Q: The target is a KOW domain-containing protein from Pleistophoridae.

Target sequence: MEEKKTIFKKNMLVILTRGRQASRKAIVLDVLSDERLLVTGFTNRRRNKNLSTKSATMFIKRMNPMHVLATEYIANVDARVEDVEKVFADMKYKRDTLKTIEQVIEKRAEDRNVQWMRKRLVMD

Starting minibinder: DKIKELKELAKKDLDKLIDKYQEVFQESFQKSGQKKLFEEIKEKLKEAFKNKDSKRLRVWLNTFEALIQLDQ

Co-folded model of the target and the binder:
């Protein structure tokens, strides 16, 4: 872990170590031009069993690489965010973007590395 | 169970916490090339405990658990 900025790439599984989502599992969506990481993951495990209501449990954040732990595992989710700045400026766009990302992740639900993102922690 | 014990030890006794942490690592990472991450997290646990920073302790224990799940 000599240079965290150079080891991060799209589709890498990571763990956040600072901020509101500290200790949360995430995946790198993109390495931004300012070297921050665009990451997405789950904030609430799917505790709601009501199938008619989707639990909105995902987050999307820009993270300083110094606050992100690389796992060196890859999950080929290949989700794209077309307008990163709009995600953080427009709540509807953010919500729609997260819905699209969740659908892409669900298409790969059989992938062991994708399943890891959903596994609960003890006392989480 | 072992992770619950780690989290309870984190409230009480650093030496026992570190001993248990080492035991769990050895049992969980037989083929892992993650020794450097294990040592880094161990030092973070010590630092957080000495600073009485229960939130940082929880963050690093959760991080360790997530890494164990990934290697399974």
């Amino acid at each position: 872990m000599e240079e965290k900025k150079t080891i991060f790439k799209k589709n890498m599984l990571v763990i956040l170590t600072r901020g509101r989502q500290a200790s949360r599992k995430a995946i790198v969506l993109d390495v931004l031009s300012d070297e921050r990481l665009l990451v997405t993951g789950f904030t609430n495990r799917r505790r709601n069993k009501n199938l008619s209501t989707k639990s909105a449990t995902m987050f999307i954040k820009r993270m300083n690489p110094m606050h992100v732990l690389a796992t060196e595992y890859i999950a080929n989710v290949d989700a794209r965010v077309e307008d990163v700045e709009k995600v953080f400026a427009d709540m509807k766009y953010k919500r729609d973007t997260l819905k699209t990302i969740e659908q892409v992740i669900e298409k790969r639900a059989e992938d062991r590395n994708v399943q890891w993102m959903r596994k609960r922690l003890v006392m989480d | 169970d072992k992770i619950k014990e780690l989290k309870e030890l984190a409230k009480k006794d650093l030496d026992k916490l570190i001993d248990k942490y080492q035991e769990v690592f050895q049992e969980s990472f037989q083929k892992s090339g993650q020794k450097k991450l294990f040592e880094e997290i161990k030092e973070k646990l010590k630092e957080a405990f000495k600073n009485k920073d229960s939130k940082r302790l929880r963050v690093w224990l959760n991080t360790f658990e997530a890494l164990i799940q990934l290697d399974q």

A: Every structure and change in binding described here is predicted, not measured.

Q: Binder Leu70 rests against the target's Thr71, Tyr73 and Trp116. What does L70S do to the strength of the complex?

A: It greatly weakens the predicted complex, leaving no reliable placement for the binder. Serine is probably too small and polar to cover that aromatic patch.

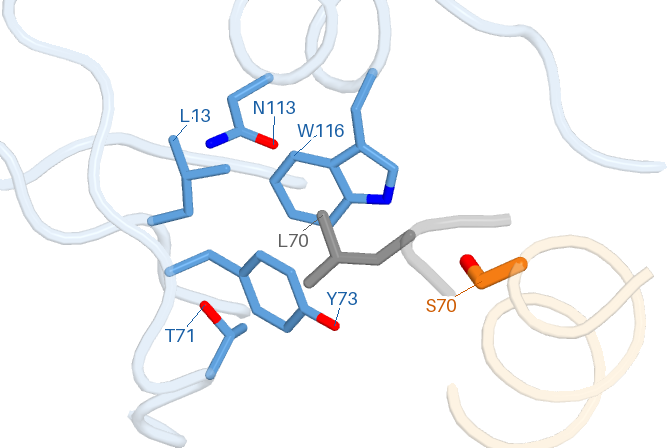
L70S overlaid on the earlier pose, with the old side chain gray, the new one orange, and target residues including Tyr73 and Trp116 blue. In every panel, a dashed line is a polar contact in that particular model; some don't hold up in repeat predictions, and the text doesn't count them.

Q: Binder Val59 touches target Thr17, Ala22 and Ser23, and Leu67 touches target Ile15. Gln69 hydrogen-bonds to target Lys25 and Arg120, and Gln72's backbone to target Arg112. Does V59E/L67I/Q69I/Q72N raise, lower or preserve binding?

A: It lowers predicted binding sharply, and the pose becomes uncertain. Burying a charge at 59 or losing the amide at 69 could be responsible.

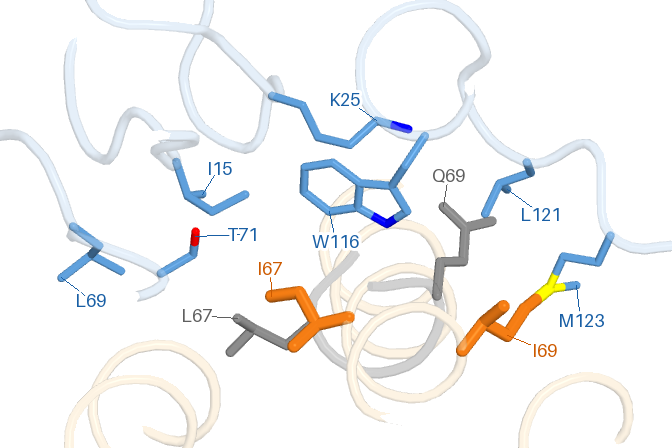
Q69I and L67I near target Ile15, Lys25 and Leu69.

Q: Binder Lys4 grazes target Val122, Leu37 meets target Leu69, Ala66 sits against target Ile15 and Lys25, and Leu70 covers the aromatic patch. K4A/L37F/A66M/L70F: good idea or bad?

A: Bad; computed binding drops steeply, with no dependable pose. Three larger side chains may crowd the interface.

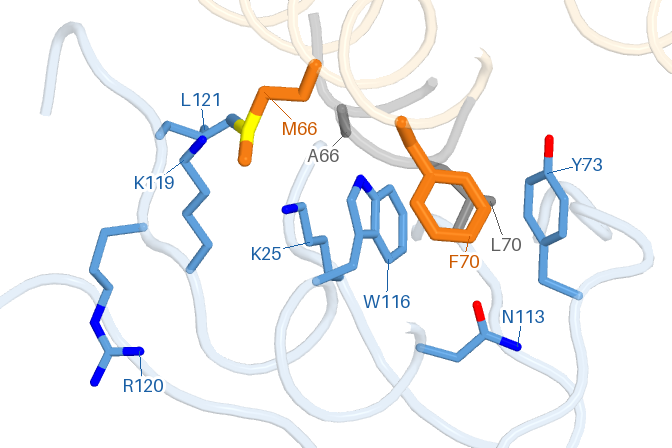
L70F and A66M near target Lys25, Tyr73 and Trp116.

Q: Binder Arg56 lies along target Arg18 and hydrogen-bonds to the backbone of target Thr17, while Leu67 touches target Ile15. What does R56W/L67Y do to the complex?

A: It weakens it greatly in the prediction. Trp56 still meets target Arg18 but lacks the hydrogen bond, and Tyr67 shifts to target Thr71. Either change could be costly.

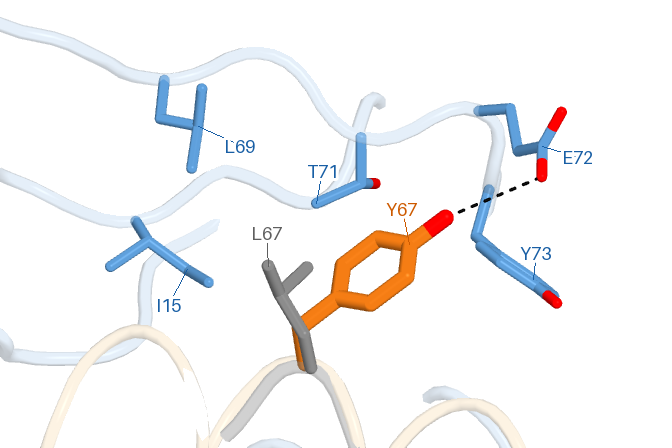
L67Y near target Ile15, Leu69 and Thr71.

Q: E43K/R56E/V59I/L70P alters binder Glu43, which has no lasting contact, Arg56 and Val59 beside target Thr17, and Leu70 on the aromatic patch. Does binding rise, fall or hold?

A: Predicted binding falls a long way, and no pose is trustworthy. Proline may disrupt the binder's fourth helix, its main contact surface, though the other edits could contribute.

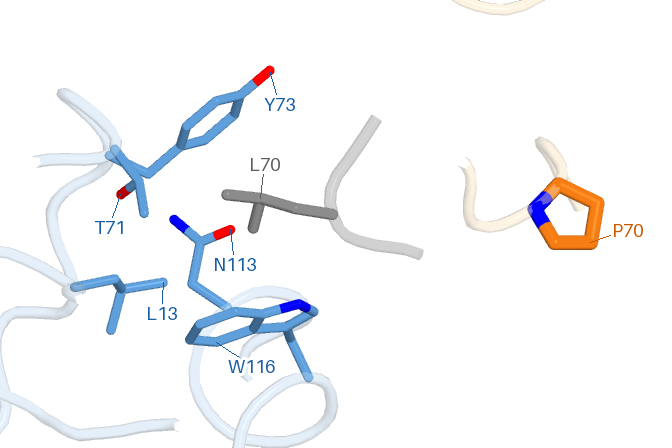
L70P overlaid on the earlier pose, near target Thr71, Tyr73 and Trp116.

Q: Binder Asp71, at the end of that helix, hydrogen-bonds to target Tyr73. Is D71E a good idea?

A: Yes, predicted affinity rises, and this becomes the baseline. Glu71 keeps the bond, while binder Arg56 stops packing against target Arg18. The longer side chain may reach the tyrosine more comfortably, but the contacts alone don't explain the gain.

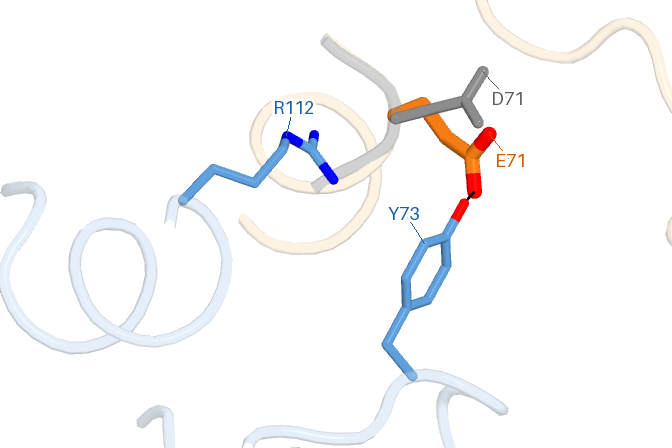
D71E near target Tyr73 and Arg112.

Q: Binder Leu37 touches target Leu69, Glu65 lies against target Leu121 and Val122, and Leu70 and Glu71 share target Tyr73. What does L37A/E65D/L70I/E71I do to the complex?

A: It weakens the modelled complex, so the baseline stands. Ala37 and Asp65 keep their partners, Ile70 trades target Thr71 for Leu13 and Asn113, and Ile71 touches target Tyr73 without a hydrogen bond. That loss, or the shorter side chains at 37 and 65, may outweigh contacts gained elsewhere.

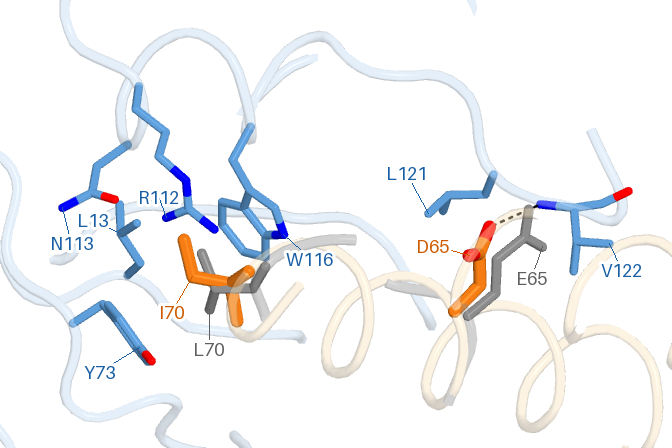
L70I and E65D near target Tyr73, Trp116, Leu121 and Val122.

Q: Binder Asp1 only brushes target Val122, and Thr63, midway along the fourth helix, sits on target Ile15. Does D1S/T63I raise, lower or preserve binding?

A: It raises predicted binding, and both edits are kept. Ile63 spans target Ile15, Thr17 and Ser23, and binder Arg56 settles against target Arg18 again. Ser1 remains marginal, so fuller nonpolar packing at 63 is the likelier cause, though the edits aren't separated.

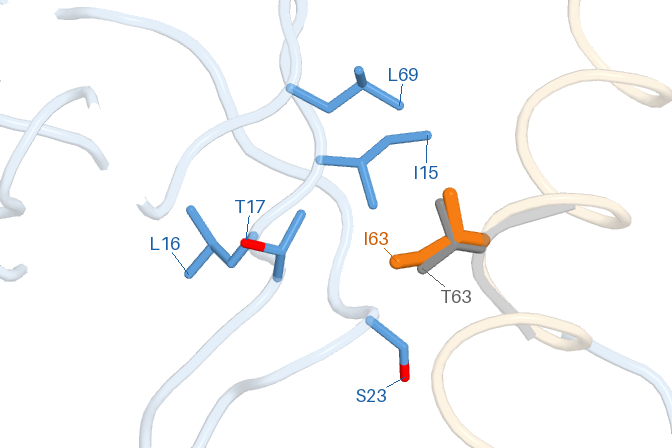
T63I near target Ile15, Thr17 and Ser23.

Q: Binder Gln34, in a loop, hydrogen-bonds to target Glu72; Ile18, Ser28 and Lys44 make no regular target contact. I18L/S28V/Q34L/K44E: good idea or bad?

A: Good; expected affinity rises, and all four join the baseline. None steadily touches the target, but binder Lys31 gains a salt bridge to target Glu72, and Leu37 gains packing against target Leu69. Binder Asn62 leaves target Ser23, and Gln72 loses its backbone bond to target Arg112. The benefit may be indirect, through how the helices settle.

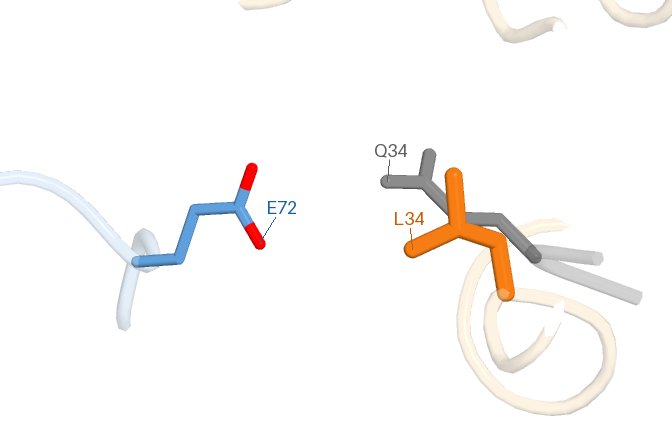
Q34L near target Glu72.

Q: Binder Ser54, early in the fourth helix, has no stable target partner. What does S54K do to the complex?

A: Nothing notable is predicted, and the edit isn't kept. Lys54 finds no partner either, which probably explains it.

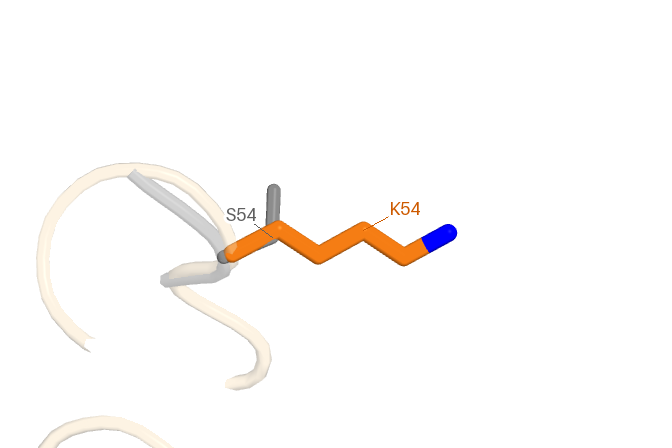
S54K, with no target residue close enough to draw.

Q: Binder Arg56 bonds to target Thr17's backbone but sits near the like charge of target Arg18. Does R56F raise, lower or preserve binding?

A: It lowers computed binding severely. Phe56 holds neither residue, and the salt bridge from binder Lys31 disappears amid other shifts. Arginine's hydrogen bond and packing appear to outweigh any repulsion.

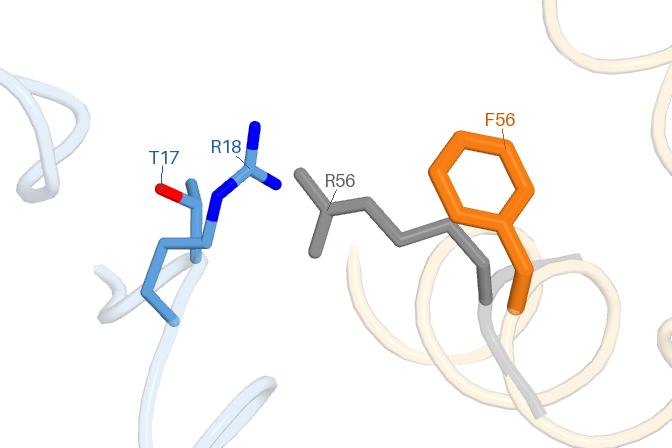
R56F near target Thr17 and Arg18.

Q: Binder Lys4 has no firm contact, Arg56 and Ile63 both meet target Thr17, and Ala66 nestles against target Ile15 and Lys25. Is K4W/R56Y/I63M/A66I a good idea?

A: No, predicted binding drops heavily and the binder's placement is unclear. Losing the arginine may suffice, and bulk at 66 could add to it.

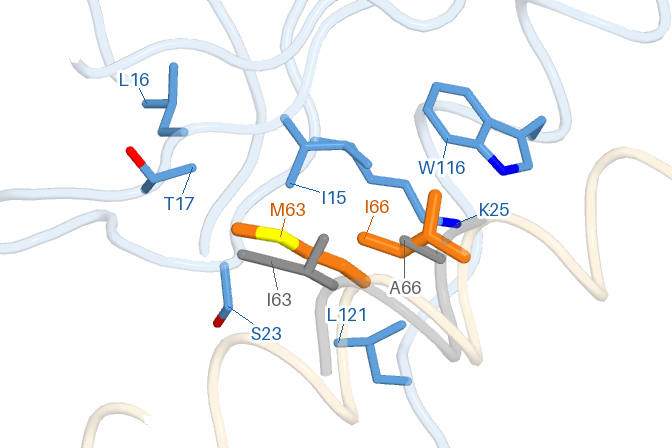
A66I and I63M near target Ile15, Ser23 and Lys25.

Q: Binder Lys2, in the first helix, doesn't consistently reach the target. What does K2E do to the complex?

A: Its predicted strength stays about the same, so Lys2 remains. Binder Ile3 picks up target Met123, but Glu2 has no steady partner, suggesting charge matters little here.

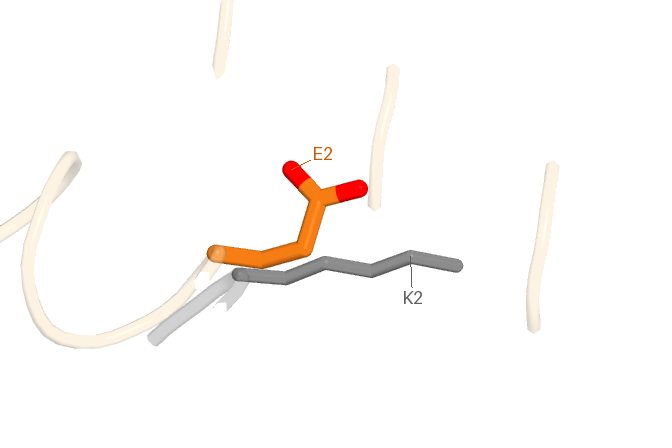
K2E, with no target residue near enough to show.

Q: Binder Lys7 skims target Met123, Leu67 touches target Ile15 and Leu69, Leu70 covers the aromatic patch, and Gln72 leans on target Arg112. Does K7E/L67F/L70Y/Q72L raise, lower or preserve binding?

A: It lowers modelled binding greatly. Tyr70 hydrogen-bonds to target Asn113, but the other new residues make no lasting contact, and binder Glu65 loses its bond to target Val122. The larger rings may displace the helix.

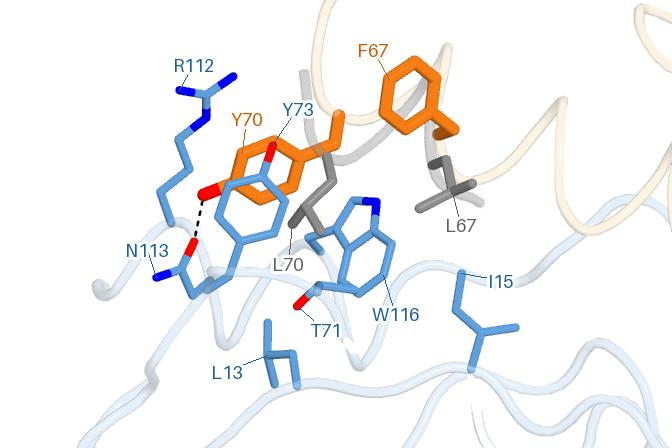
L70Y and L67F near target Ile15, Tyr73, Asn113 and Trp116.

Q: Binder Arg56 holds target Thr17, Ile63 and Leu67 share target Ile15, and Gln72 touches target Arg112. R56K/I63V/L67F/Q72S: good idea or bad?

A: Bad; expected binding drops sharply. Phe67 keeps leucine's partners and Ser72's backbone bonds to target Arg112, but Lys56 disengages and Val63 no longer reaches target Thr17. Positive charge alone seems insufficient at 56, though no edit is isolated here.

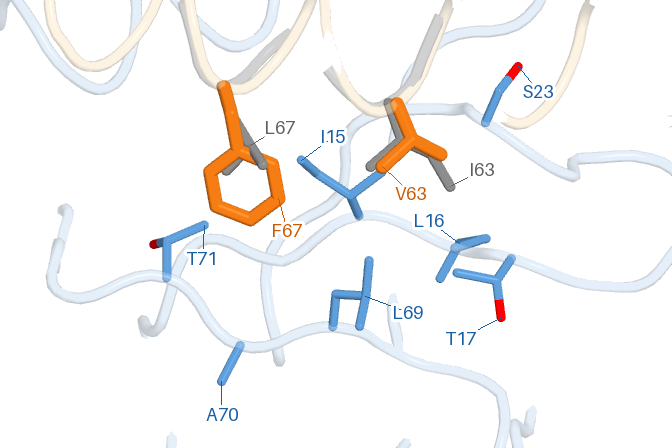
I63V and L67F near target Ile15, Thr17 and Leu69.

Q: Binder Leu37 and Leu67 meet target Leu69, Val59 touches target Ala22, and Glu71 bonds to target Tyr73. What does L37Y/V59T/L67F/E71P do to the complex?

A: It weakens it in the prediction. Thr59 keeps its partner, Tyr37 adds target Ala70, Phe67 adds target Thr71, and Pro71 lies against the aromatic patch. However, binder Lys31's salt bridge and Leu70's backbone bond to target Arg112 vanish, perhaps costing more than the added packing returns.

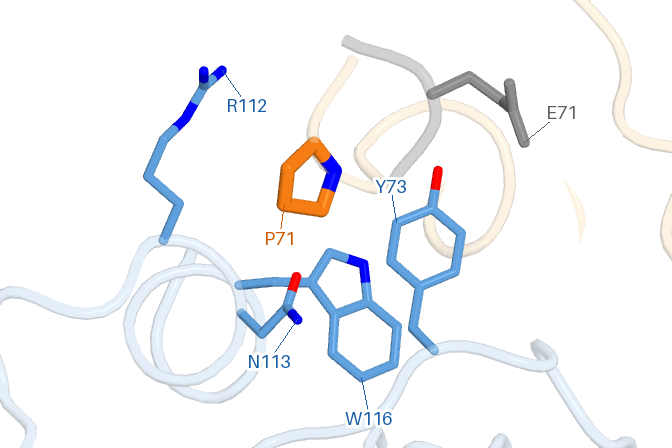
E71P near target Tyr73, Arg112 and Trp116, with the old binder overlaid on the new pose.

Q: Which design comes out best?

A: The one carrying D1S/I18L/S28V/Q34L/K44E/T63I/D71E. It has a confidently modelled interface and is predicted to bind far better than the start.

Final sequence: SKIKELKELAKKDLDKLLDKYQEVFQEVFQKSGLKKLFEEIKEELKEAFKNKDSKRLRVWLNIFEALIQLEQ

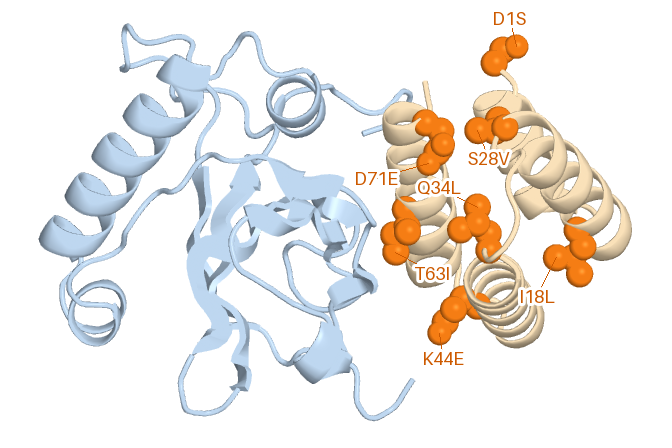
The final complex, with the target pale blue, the binder pale orange and side chains that differ from the start as orange spheres.

Q: What does this target want from a binder?

A: The predictions favor a helix with a closely fitted aliphatic face: Val59 on target Ala22, Ile63 across target Ile15, Thr17 and Ser23, a small Ala66, Leu67 on target Ile15 and Leu69, and Leu70 against target Tyr73 and Trp116. Binder Leu37 supports it from the neighboring helix.

Around that face they favor long polar side chains: Arg56 and Glu65 bonding to the target backbone at Thr17 and Val122, Gln69 to target Lys25, Glu71 to target Tyr73, and Lys31 pairing with target Glu72.

The clearest things to avoid are serine at binder position 70 and phenylalanine at 56. Other replacements there, larger residues at 66 and rings at 37 or 67 also fare poorly, though they appear only alongside other edits. Changing the charge at 2 or 54 brings no predicted benefit.